Researcher: The target is a bacterial DUF86 domain-containing protein, or possibly one domain of it: MTAFDRMLLAEKVAAVERHLSRVESRLPGEPAQFTPGTDSSDAVILHLWQAVQIVIDLALAACIHFKLGTPASYAEAFRLLADDGKLEKELAERLVLAAGFRNAVAHAYERLDMERVYRAARNGPADLRAFLGALAGKVRS

The starting binder is an antibody Fv, numbered sequentially along each chain: VH: QVQLQESGPGLVKPSQTLSLTCSFSGFSLSRSGPAIGWIRQPSGKGLEWLAHIRWIDDKYYNPSLKSRLTISKDTSKNQVSLKITSVTAADTAVYFCAHSKSSYPKFQYWGQGTLVTVSS VL: DIQMTQSTSSLSASVGDRVTITCRASQSISNSLNWYQQKPGKAVKLLIYYGIVLQSGVPSRFSGSGSGTDYTLTISSLQQEDFATYFCQQAKTTSSTFGQGTKLEIK

This is the structural model for those sequences.
């Protein structure tokens, strides 16, 4: 599986960036304005969830491509990439936390802590973008 | 639909302060990601990024010009302003404002530019 | 601060040619690199971001490649409307930097 041809990777990077742009264009500047159950807050959560999911899928595919084995979890995928020098170790650990957000949304949407979601939407895009840059640089044409 | 329009004085004398305004529509700087930046181009030369600003007054400046630059916003008027102090002939250029929809600085929308000439 | 160098200031080519324009960063930018097109009398246009991603509405004859410090923009079959100046821009740091530009002249 050569999931890492340049065109396929570019397609996934564009998808992540589209989702992150939609998070940031809809996230209010003040945390108090980020209330549950609105079209805007649901869109933020959905787009962030989708961005994280694509990043997880890319990490899994990258482990196979670089012959690091088949990771048993998303956390293992990020850590294997860091151990192989494809990601900085601190970035990998923050991405493990971002993947935890994805699980919380998938399993407990109606009970989400909106302040935690706001911080994830505010700060998480930088780490997801750092992942995209690191991965885009490892693809040879 | 995103639109940006620069306005400026056209002609400025050396040592004065150059003031530029970017009027925009089709987006809001009240959100966390969107930004407006200023880029200039001297005649026959390349593009030089000057500054950009986001909602929370995150202000970023070209380090070689930082002491002379001030960027500010007026969200009630949908305007972003740039001031450049102590201008010289080297500040003669076309000045553009440009918009990034997210915190990744890719400038997707640009104004047409306004020429500013520094001359006595 | 990261310096961006486009070593070729001017390049001539014919319609139908494959053209490459290069950009070098003074340090690794991890594909945080954008390409822009500037034509006289027209607004500057974003072509490529993340070094490899085509902006919506940009023809597929444009592509980007590269890693680390070395990046290229390729036009696979040059068209008359591709006469323009092309700039790279690093997006790695908050102090964005543009290359000097490469003017593409069509014979």
């Amino acid at each position: 599986m050569t999931a890492f041809d340049r065109m396929l990777l570019a397609e996934k990077v564009a998808a992540v960036e589209r989702h992150l742009s939609r998070v940031e264009s809809r996230l209010p500047g003040e945390p108090a304005q980020f209330t549950p159950g609105t079209d805007s807050s649901d869109a933020v959560i959905l787009h962030l969830w989708q961005a994280v999911q694509i990043v997880i899928d890319l990490a899994l595919a990258a482990c196979i491509h670089f012959k690091l084995g088949t990771p048993a979890s998303y956390a293992e995928a990020f850590r294997l990439l860091a151990d192989d020098g494809k990601l900085e170790k601190e970035l990998a650990e923050r991405l493990v936390l971002a993947a935890g957000f994805r699980n919380a949304v998938a399993h407990a949407y109606e009970r989400l802590d909106m302040e935690r979601v706001y911080r994830a939407a505010r700060n998480g895009p930088a780490d997801l973008r750092a992942f995209l840059g690191a991965l885009a640089g490892k693809v040879r044409s | 639909q995103v639109q940006l329009q620069e306005s400026g004085p056209g002609l400025v004398k050396p040592s004065q302060t150059l003031s530029l305004t970017c009027s925009f529509s089709g987006f809001s700087l009240s959100r966390s990601g969107p930004a407006i930046g200023w880029i200039r181009q001297p005649s026959g030369k390349g593009l030089e990024w000057l500054a950009h600003i986001r909602w929370i007054d995150d202000k970023y400046y070209n380090p070689s010009l930082k002491s002379r630059l001030t960027i500010s916003k007026d969200t009630s008027k949908n305007q972003v302003s740039l001031k450049i102090t102590s201008v010289t002939a080297a500040d003669t250029a076309v000045y553009f404002c440009a918009h990034s929809k997210s915190s990744y600085p890719k400038f997707q929308y640009w104004g047409q530019g306004t020429l500013v000439t520094v001359s006595s | 601060d990261i310096q961006m160098t486009q070593s070729t200031s001017s390049l001539s080519a014919s319609v139908g040619d494959r053209v490459t324009i290069t950009c070098r960063a003074s340090q690794s930018i991890s594909n945080s690199l954008n390409w822009y097109q500037q034509k006289p009398g027209k607004a500057v246009k974003l072509l490529i971001y993340y070094g490899i991603v085509l902006q919506s509405g940009v023809p597929s004859r444009f592509s980007g490649s590269g890693s680390g410090t070395d990046y290229t923009l390729t036009i696979s079959s040059l068209q008359q409307e591709d006469f323009a100046t092309y700039f790279c821009q690093q997006a790695k740091t908050t102090s964005s930097t543009f290359g000097q530009g490469t003017k593409l002249e069509i014979k």

Where does it sit?

Modeller: On a mostly helical surface. The heavy chain covers target Glu24 and the loop after it, the light chain covers a nonpolar patch around Val13 and Ala136, and both reach Glu17 and Arg129. All structures and binding outcomes here are computed, with no experiment behind them.

Researcher: Light Ser30, in CDR-L1, only grazes target Gly133 and Ala134. Does S30N disrupt association with the target?

Modeller: No, it promotes the predicted association and is carried forward. Asn30 rests against target Gly133 and hydrogen-bonds to the backbone of Ala130 and Ala134. Its amide probably reaches backbone groups too distant for serine.

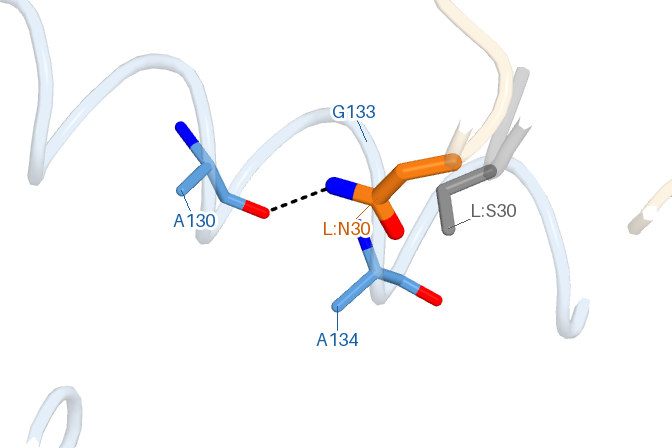
Light S30N, with the old side chain gray, the new one orange, and target Ala130, Gly133 and Ala134 blue. Dashes in these pictures mark polar contacts in a single prediction; the text follows the consensus of the predictions, so the two can differ.

Researcher: Heavy Tyr104, in CDR-H3, lies against target Arg129. How does heavy Y104N, with light N30D at that backbone contact, stack up against the best design so far?

Modeller: Far behind in predicted binding, with no reliable pose. Aspartate's side chain cannot donate hydrogen bonds to backbone carbonyls, and asparagine offers the target's arginine no ring. Either substitution could be responsible.

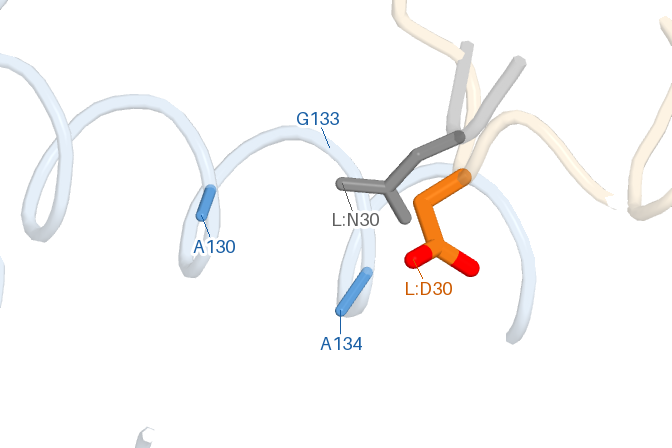
Light N30D beside target Ala130, Gly133 and Ala134.

Researcher: Heavy Arg31, in CDR-H1, brushes target Leu27 and Pro28, while heavy Pro105, in CDR-H3, has no lasting contact. Do R31T and P105L help or hurt?

Modeller: They help predicted binding, and both stay. Thr31 just skims target Ser25 and Arg26, and Leu105 makes no consistent contact. These contacts don't explain the gain or show which substitution supplies it.

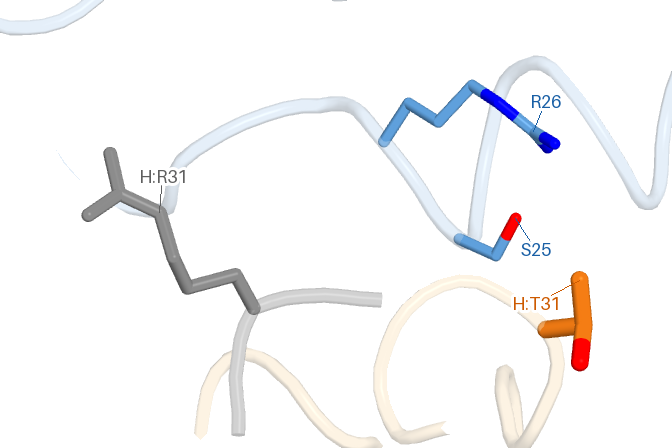
Heavy R31T near target Ser25 and Arg26, with the old binder overlaid on the new pose.

Researcher: Light Asn30 bonds to the backbone of target Ala130 and Ala134. Does N30L undermine what the best design so far does well?

Modeller: Yes, predicted binding falls sharply. Leu30 only grazes target Gly133 and Ala134, and light Tyr50 loses contact with target Leu132. Leucine is about asparagine's size but nonpolar, so the hydrogen bonds seem to matter more than bulk.

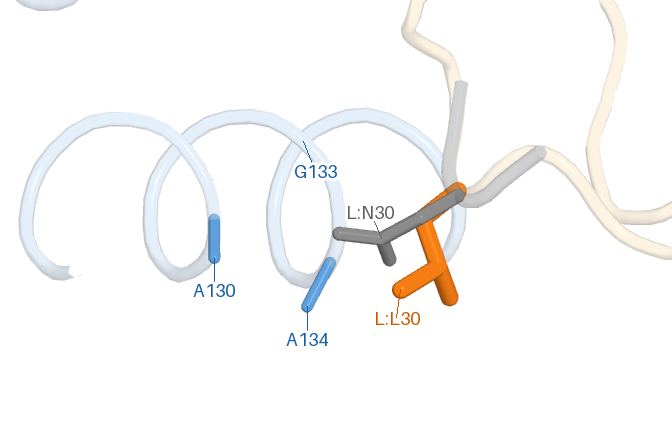
Light N30L beside target Ala130, Gly133 and Ala134.

Researcher: Heavy Ser103, in CDR-H3, hydrogen-bonds to target Glu24 through backbone and side chain. Light Tyr50, in CDR-L2, contacts target Val13, Glu17 and Leu132, with a hydrogen bond to Glu17. Do heavy S103N and light Y50R disrupt association?

Modeller: Yes, the predicted disruption is severe, and no dependable pose emerges. Arginine's charge might seem suited to target Glu17, but it may replace the ring's nonpolar packing poorly. Asparagine might also crowd target Glu24.

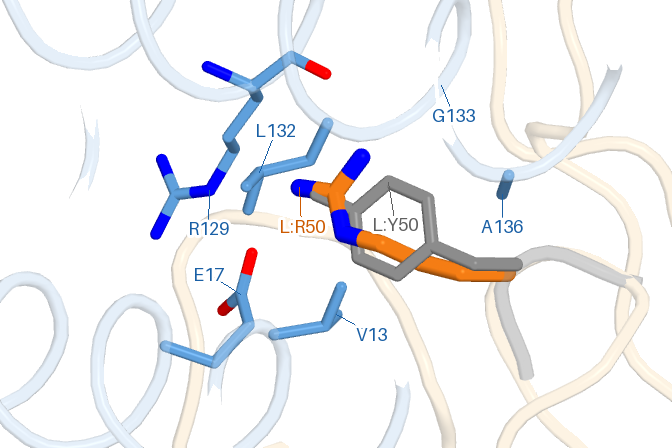
Light Y50R laid onto the earlier pose, near target Val13, Glu17, Arg129 and Leu132.

Researcher: Light Asn31, in CDR-L1, sits against target Gly133 and Ala136. How does a variant compare that combines light N31L with Y50N, removing the ring beside target Val13?

Modeller: Its predicted binding is far behind, and the pose shifts. Leu31 adds target Leu132, while Asn50 keeps Val13 and Glu17 but loses the hydrogen bond. Light Asn30 gains packing against target Ala130, but heavy Ser102 loses its bonds to target Glu17 and Arg129, and heavy Ser103 its backbone bond to Glu24. Light-chain substitutions can apparently unsettle the heavy chain's contacts.

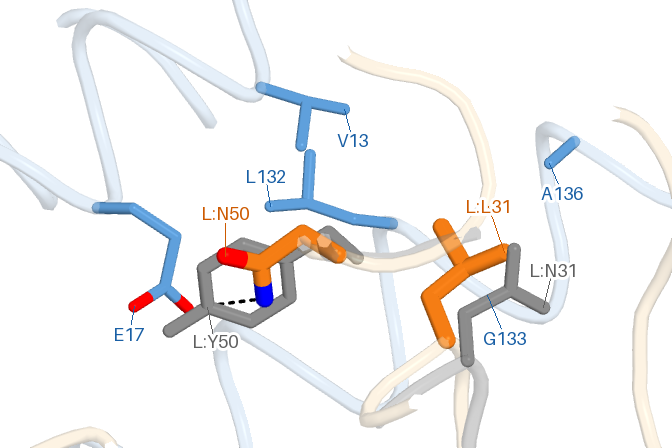
Light Y50N and N31L near target Val13, Glu17, Leu132 and Ala136, with the old binder overlaid on the new pose.

Researcher: Heavy Asp58, in CDR-H2, has no stable contact, and light Val53, in CDR-L2, meets target Ala10 and Val13. Do heavy D58Q and light V53F help or hurt?

Modeller: They hurt predicted binding, although Gln58 brushes target Arg122 and Phe53 adds Leu9 and Ala136. Extra contact need not mean better fit. The ring may be too bulky, but its effect isn't isolated.

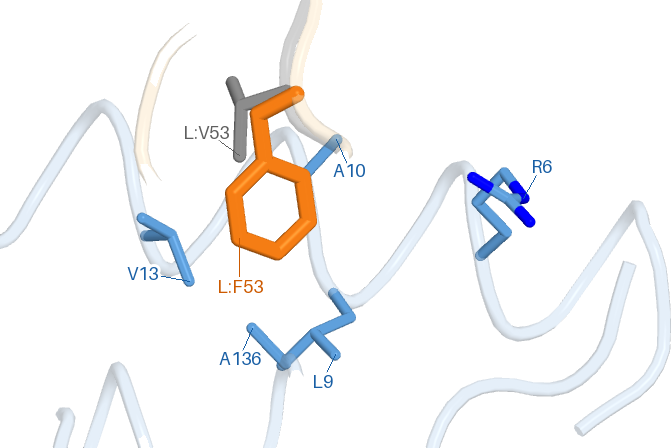
Light V53F among target Leu9, Ala10, Val13 and Ala136.

Researcher: Heavy Y104Q replaces the ring on target Arg129, and light Y50L the ring on Val13, Glu17 and Leu132. Does the pair undermine the best design so far?

Modeller: Yes, expected binding is much poorer, and the binder cannot be placed with confidence. Leucine is nonpolar and glutamine can hydrogen-bond, but neither has tyrosine's flat face, which one or both sites may need.

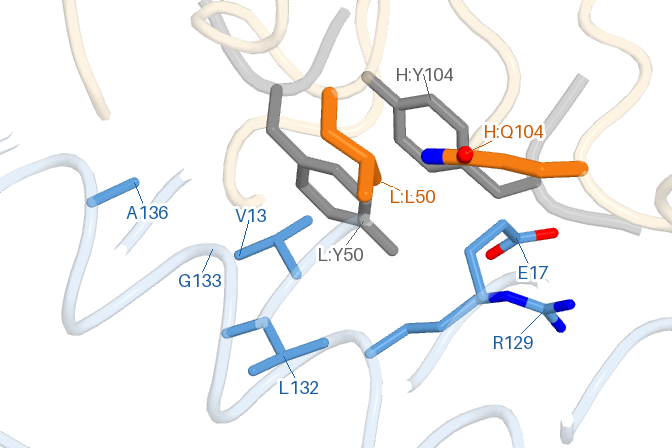
Light Y50L and heavy Y104Q near target Val13, Glu17, Arg129 and Leu132.

Researcher: Does reverting light Asn30, which bonds to the target's helix backbone, disrupt association? That is N30S alone.

Modeller: Yes, modelled association weakens. Ser30 again merely brushes target Gly133 and Ala134, supporting the idea that asparagine's advantage comes from its hydrogen bonds.

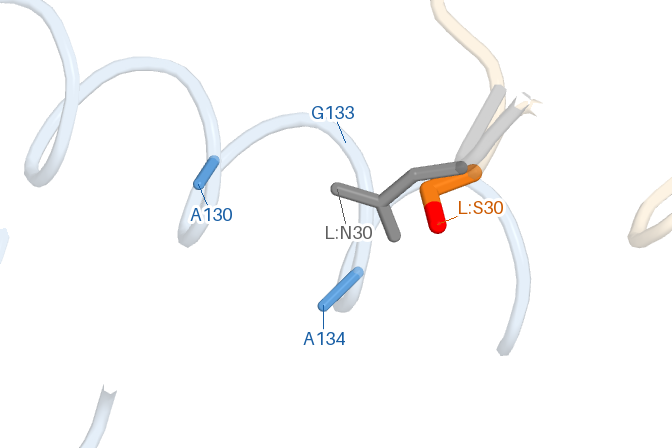
Light N30S beside target Ala130, Gly133 and Ala134.

Researcher: How does heavy Y104R with light Y50L stack up, again replacing the tyrosines on target Arg129 and around Glu17?

Modeller: Far behind in predicted binding, with no trustworthy pose. A positive charge beside target Arg129 could be repelled, though light Y50L might account for the loss by itself.

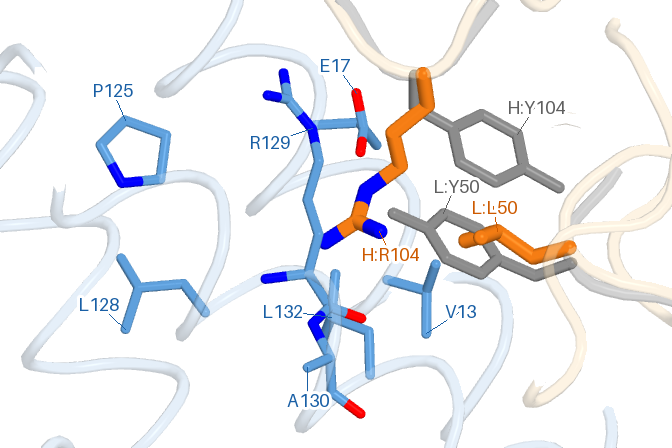
Light Y50L and heavy Y104R laid onto the earlier pose, near target Val13, Glu17, Arg129 and Leu132.

Researcher: Heavy Ser30, in CDR-H1, has no persistent target contact. Does heavy S30T help or hurt?

Modeller: Neither, by prediction, so serine stays. Thr30 also lacks a lasting contact, which may explain why its extra methyl is tolerated. Heavy Trp55 gains contact with target Glu24 and a hydrogen bond to Leu27's backbone, and heavy Ile56 meets target Arg122, without evident benefit.

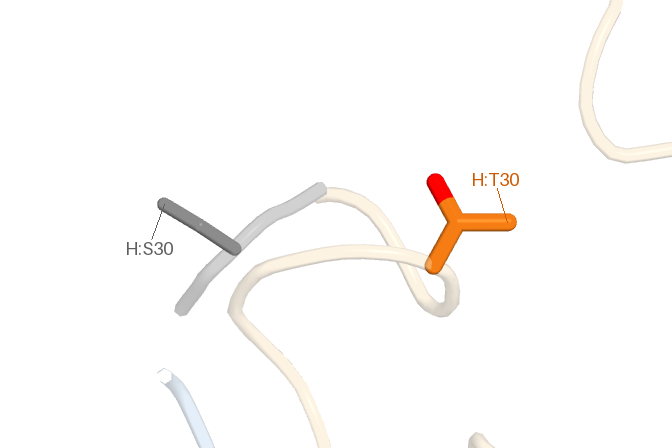
Heavy S30T, with the old binder overlaid on the new pose and no target residue close enough to draw.

Researcher: Heavy Ile56, in CDR-H2, leans on target Gly29. Does I56L, with S30Y at that unengaged heavy serine, undermine the best design so far?

Modeller: No, predicted binding keeps pace, though neither substitution is kept. Leu56 still meets target Gly29, and Tyr30 bonds to that glycine backbone to backbone. The ring adds no contact of its own, so heavy position 30 appears tolerant of different side chains.

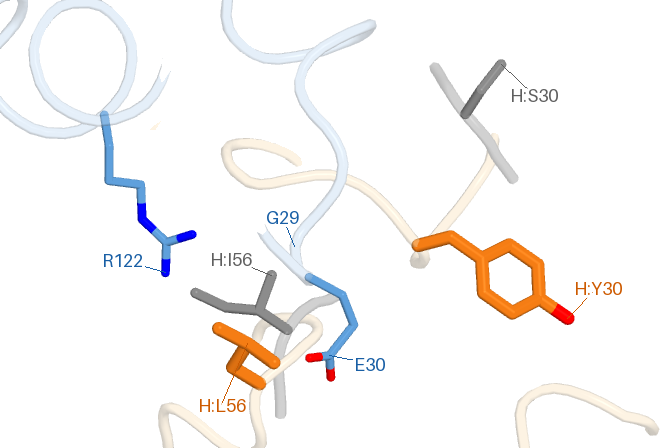
Heavy I56L and S30Y near target Gly29, Glu30 and Arg122, with the old binder overlaid on the new pose.

Researcher: Light Y50Q changes only the tyrosine touching target Val13, Glu17 and Leu132. Does it disrupt association?

Modeller: Yes, predicted association suffers greatly, leaving no reliable pose. This time the loss belongs to that position alone. Glutamine can hydrogen-bond, so polarity seems insufficient; the site probably favors a ring and hydroxyl together, consistent with the arginine, asparagine and leucine variants.

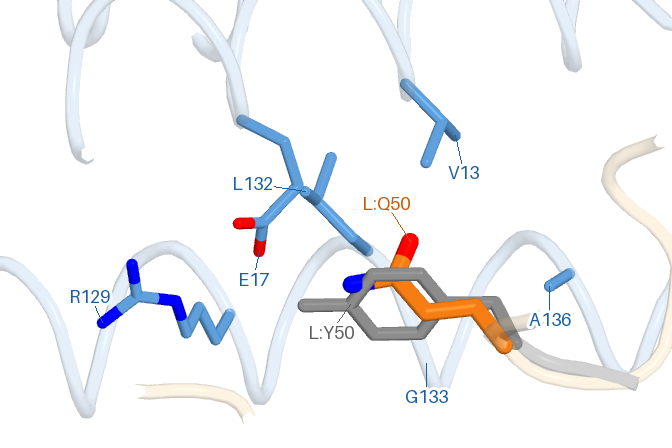
Light Y50Q laid onto the earlier pose, near target Val13, Glu17, Arg129 and Leu132.

Researcher: Heavy Thr31 skims target Ser25 and Arg26, and light Asn30 bonds to target Ala130 and Ala134. How does reverting both, heavy T31R and light N30S, compare?

Modeller: It falls far behind in computed binding. Arg31 rests against target Ser25 and Arg26, while light Ser30 lacks the backbone bonds. The drop exceeds that from N30S alone, suggesting threonine is preferable at heavy position 31, though the contacts don't show why.

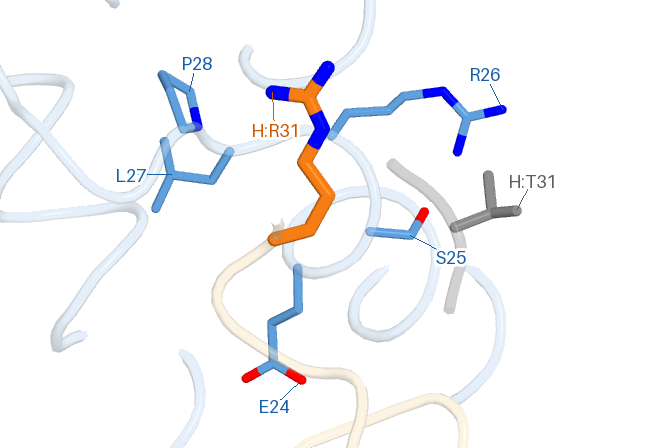
Heavy T31R near target Ser25, Arg26 and Leu27, with the old binder overlaid on the new pose.

Researcher: Heavy Ile56 touches target Gly29, while heavy Phe107, in CDR-H3, has no regular contact. Do I56G and F107Y help or hurt?

Modeller: They help predicted binding, and both are kept. Neither new residue holds a target contact, so any reason is speculative. Glycine might let CDR-H2 settle differently, or tyrosine might support CDR-H3.

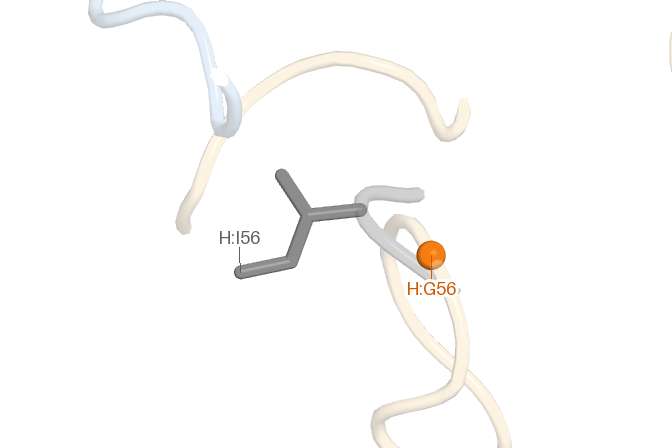
Heavy I56G, with the old binder overlaid on the new pose and no target residue close enough to draw.

Researcher: Which design is best overall?

Modeller: The one with light S30N and heavy R31T, I56G, P105L and F107Y. Its interface is confidently modelled, and its predicted binding is far better than the starting design's: VH: QVQLQESGPGLVKPSQTLSLTCSFSGFSLSTSGPAIGWIRQPSGKGLEWLAHIRWGDDKYYNPSLKSRLTISKDTSKNQVSLKITSVTAADTAVYFCAHSKSSYLKYQYWGQGTLVTVSS VL: DIQMTQSTSSLSASVGDRVTITCRASQSINNSLNWYQQKPGKAVKLLIYYGIVLQSGVPSRFSGSGSGTDYTLTISSLQQEDFATYFCQQAKTTSSTFGQGTKLEIK

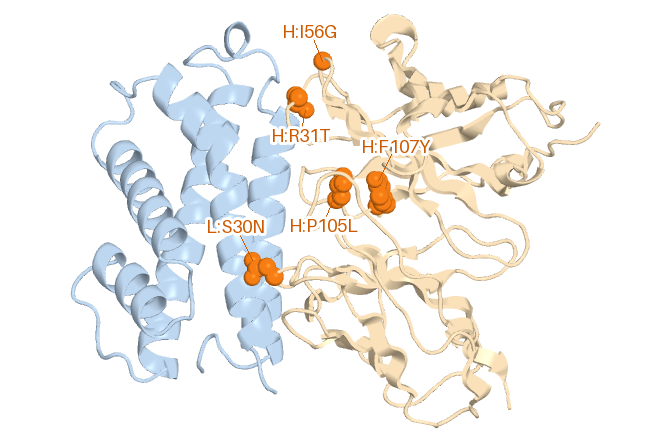
The whole final complex, with the target pale blue, the binder pale orange and the substituted side chains as orange spheres.

Researcher: What does this target want from a binder?

Modeller: The predictions most clearly favor two light-chain residues. Asn30 supplies a neutral amide for the backbone of target Ala130 and Ala134. Tyr50 lays its ring against target Val13 and Leu132 and, in the final model, hydrogen-bonds to Glu17 and Arg129.

On the heavy chain, they favor Thr31 over arginine; in the final model it bonds to the backbone of target Glu24 and Ser25. The small hydroxyl side chains of heavy Ser102 and Ser103 engage target Glu17, Glu24 and Arg129, and heavy Tyr104 lies against Arg129, though no variant isolates those residues. Heavy position 30 is permissive, and heavy position 56 appears not to need bulk.

The predictions argue against replacing light Tyr50 or removing light Asn30's amide and, less firmly, against enlarging light Val53 or giving up the ring of heavy Tyr104.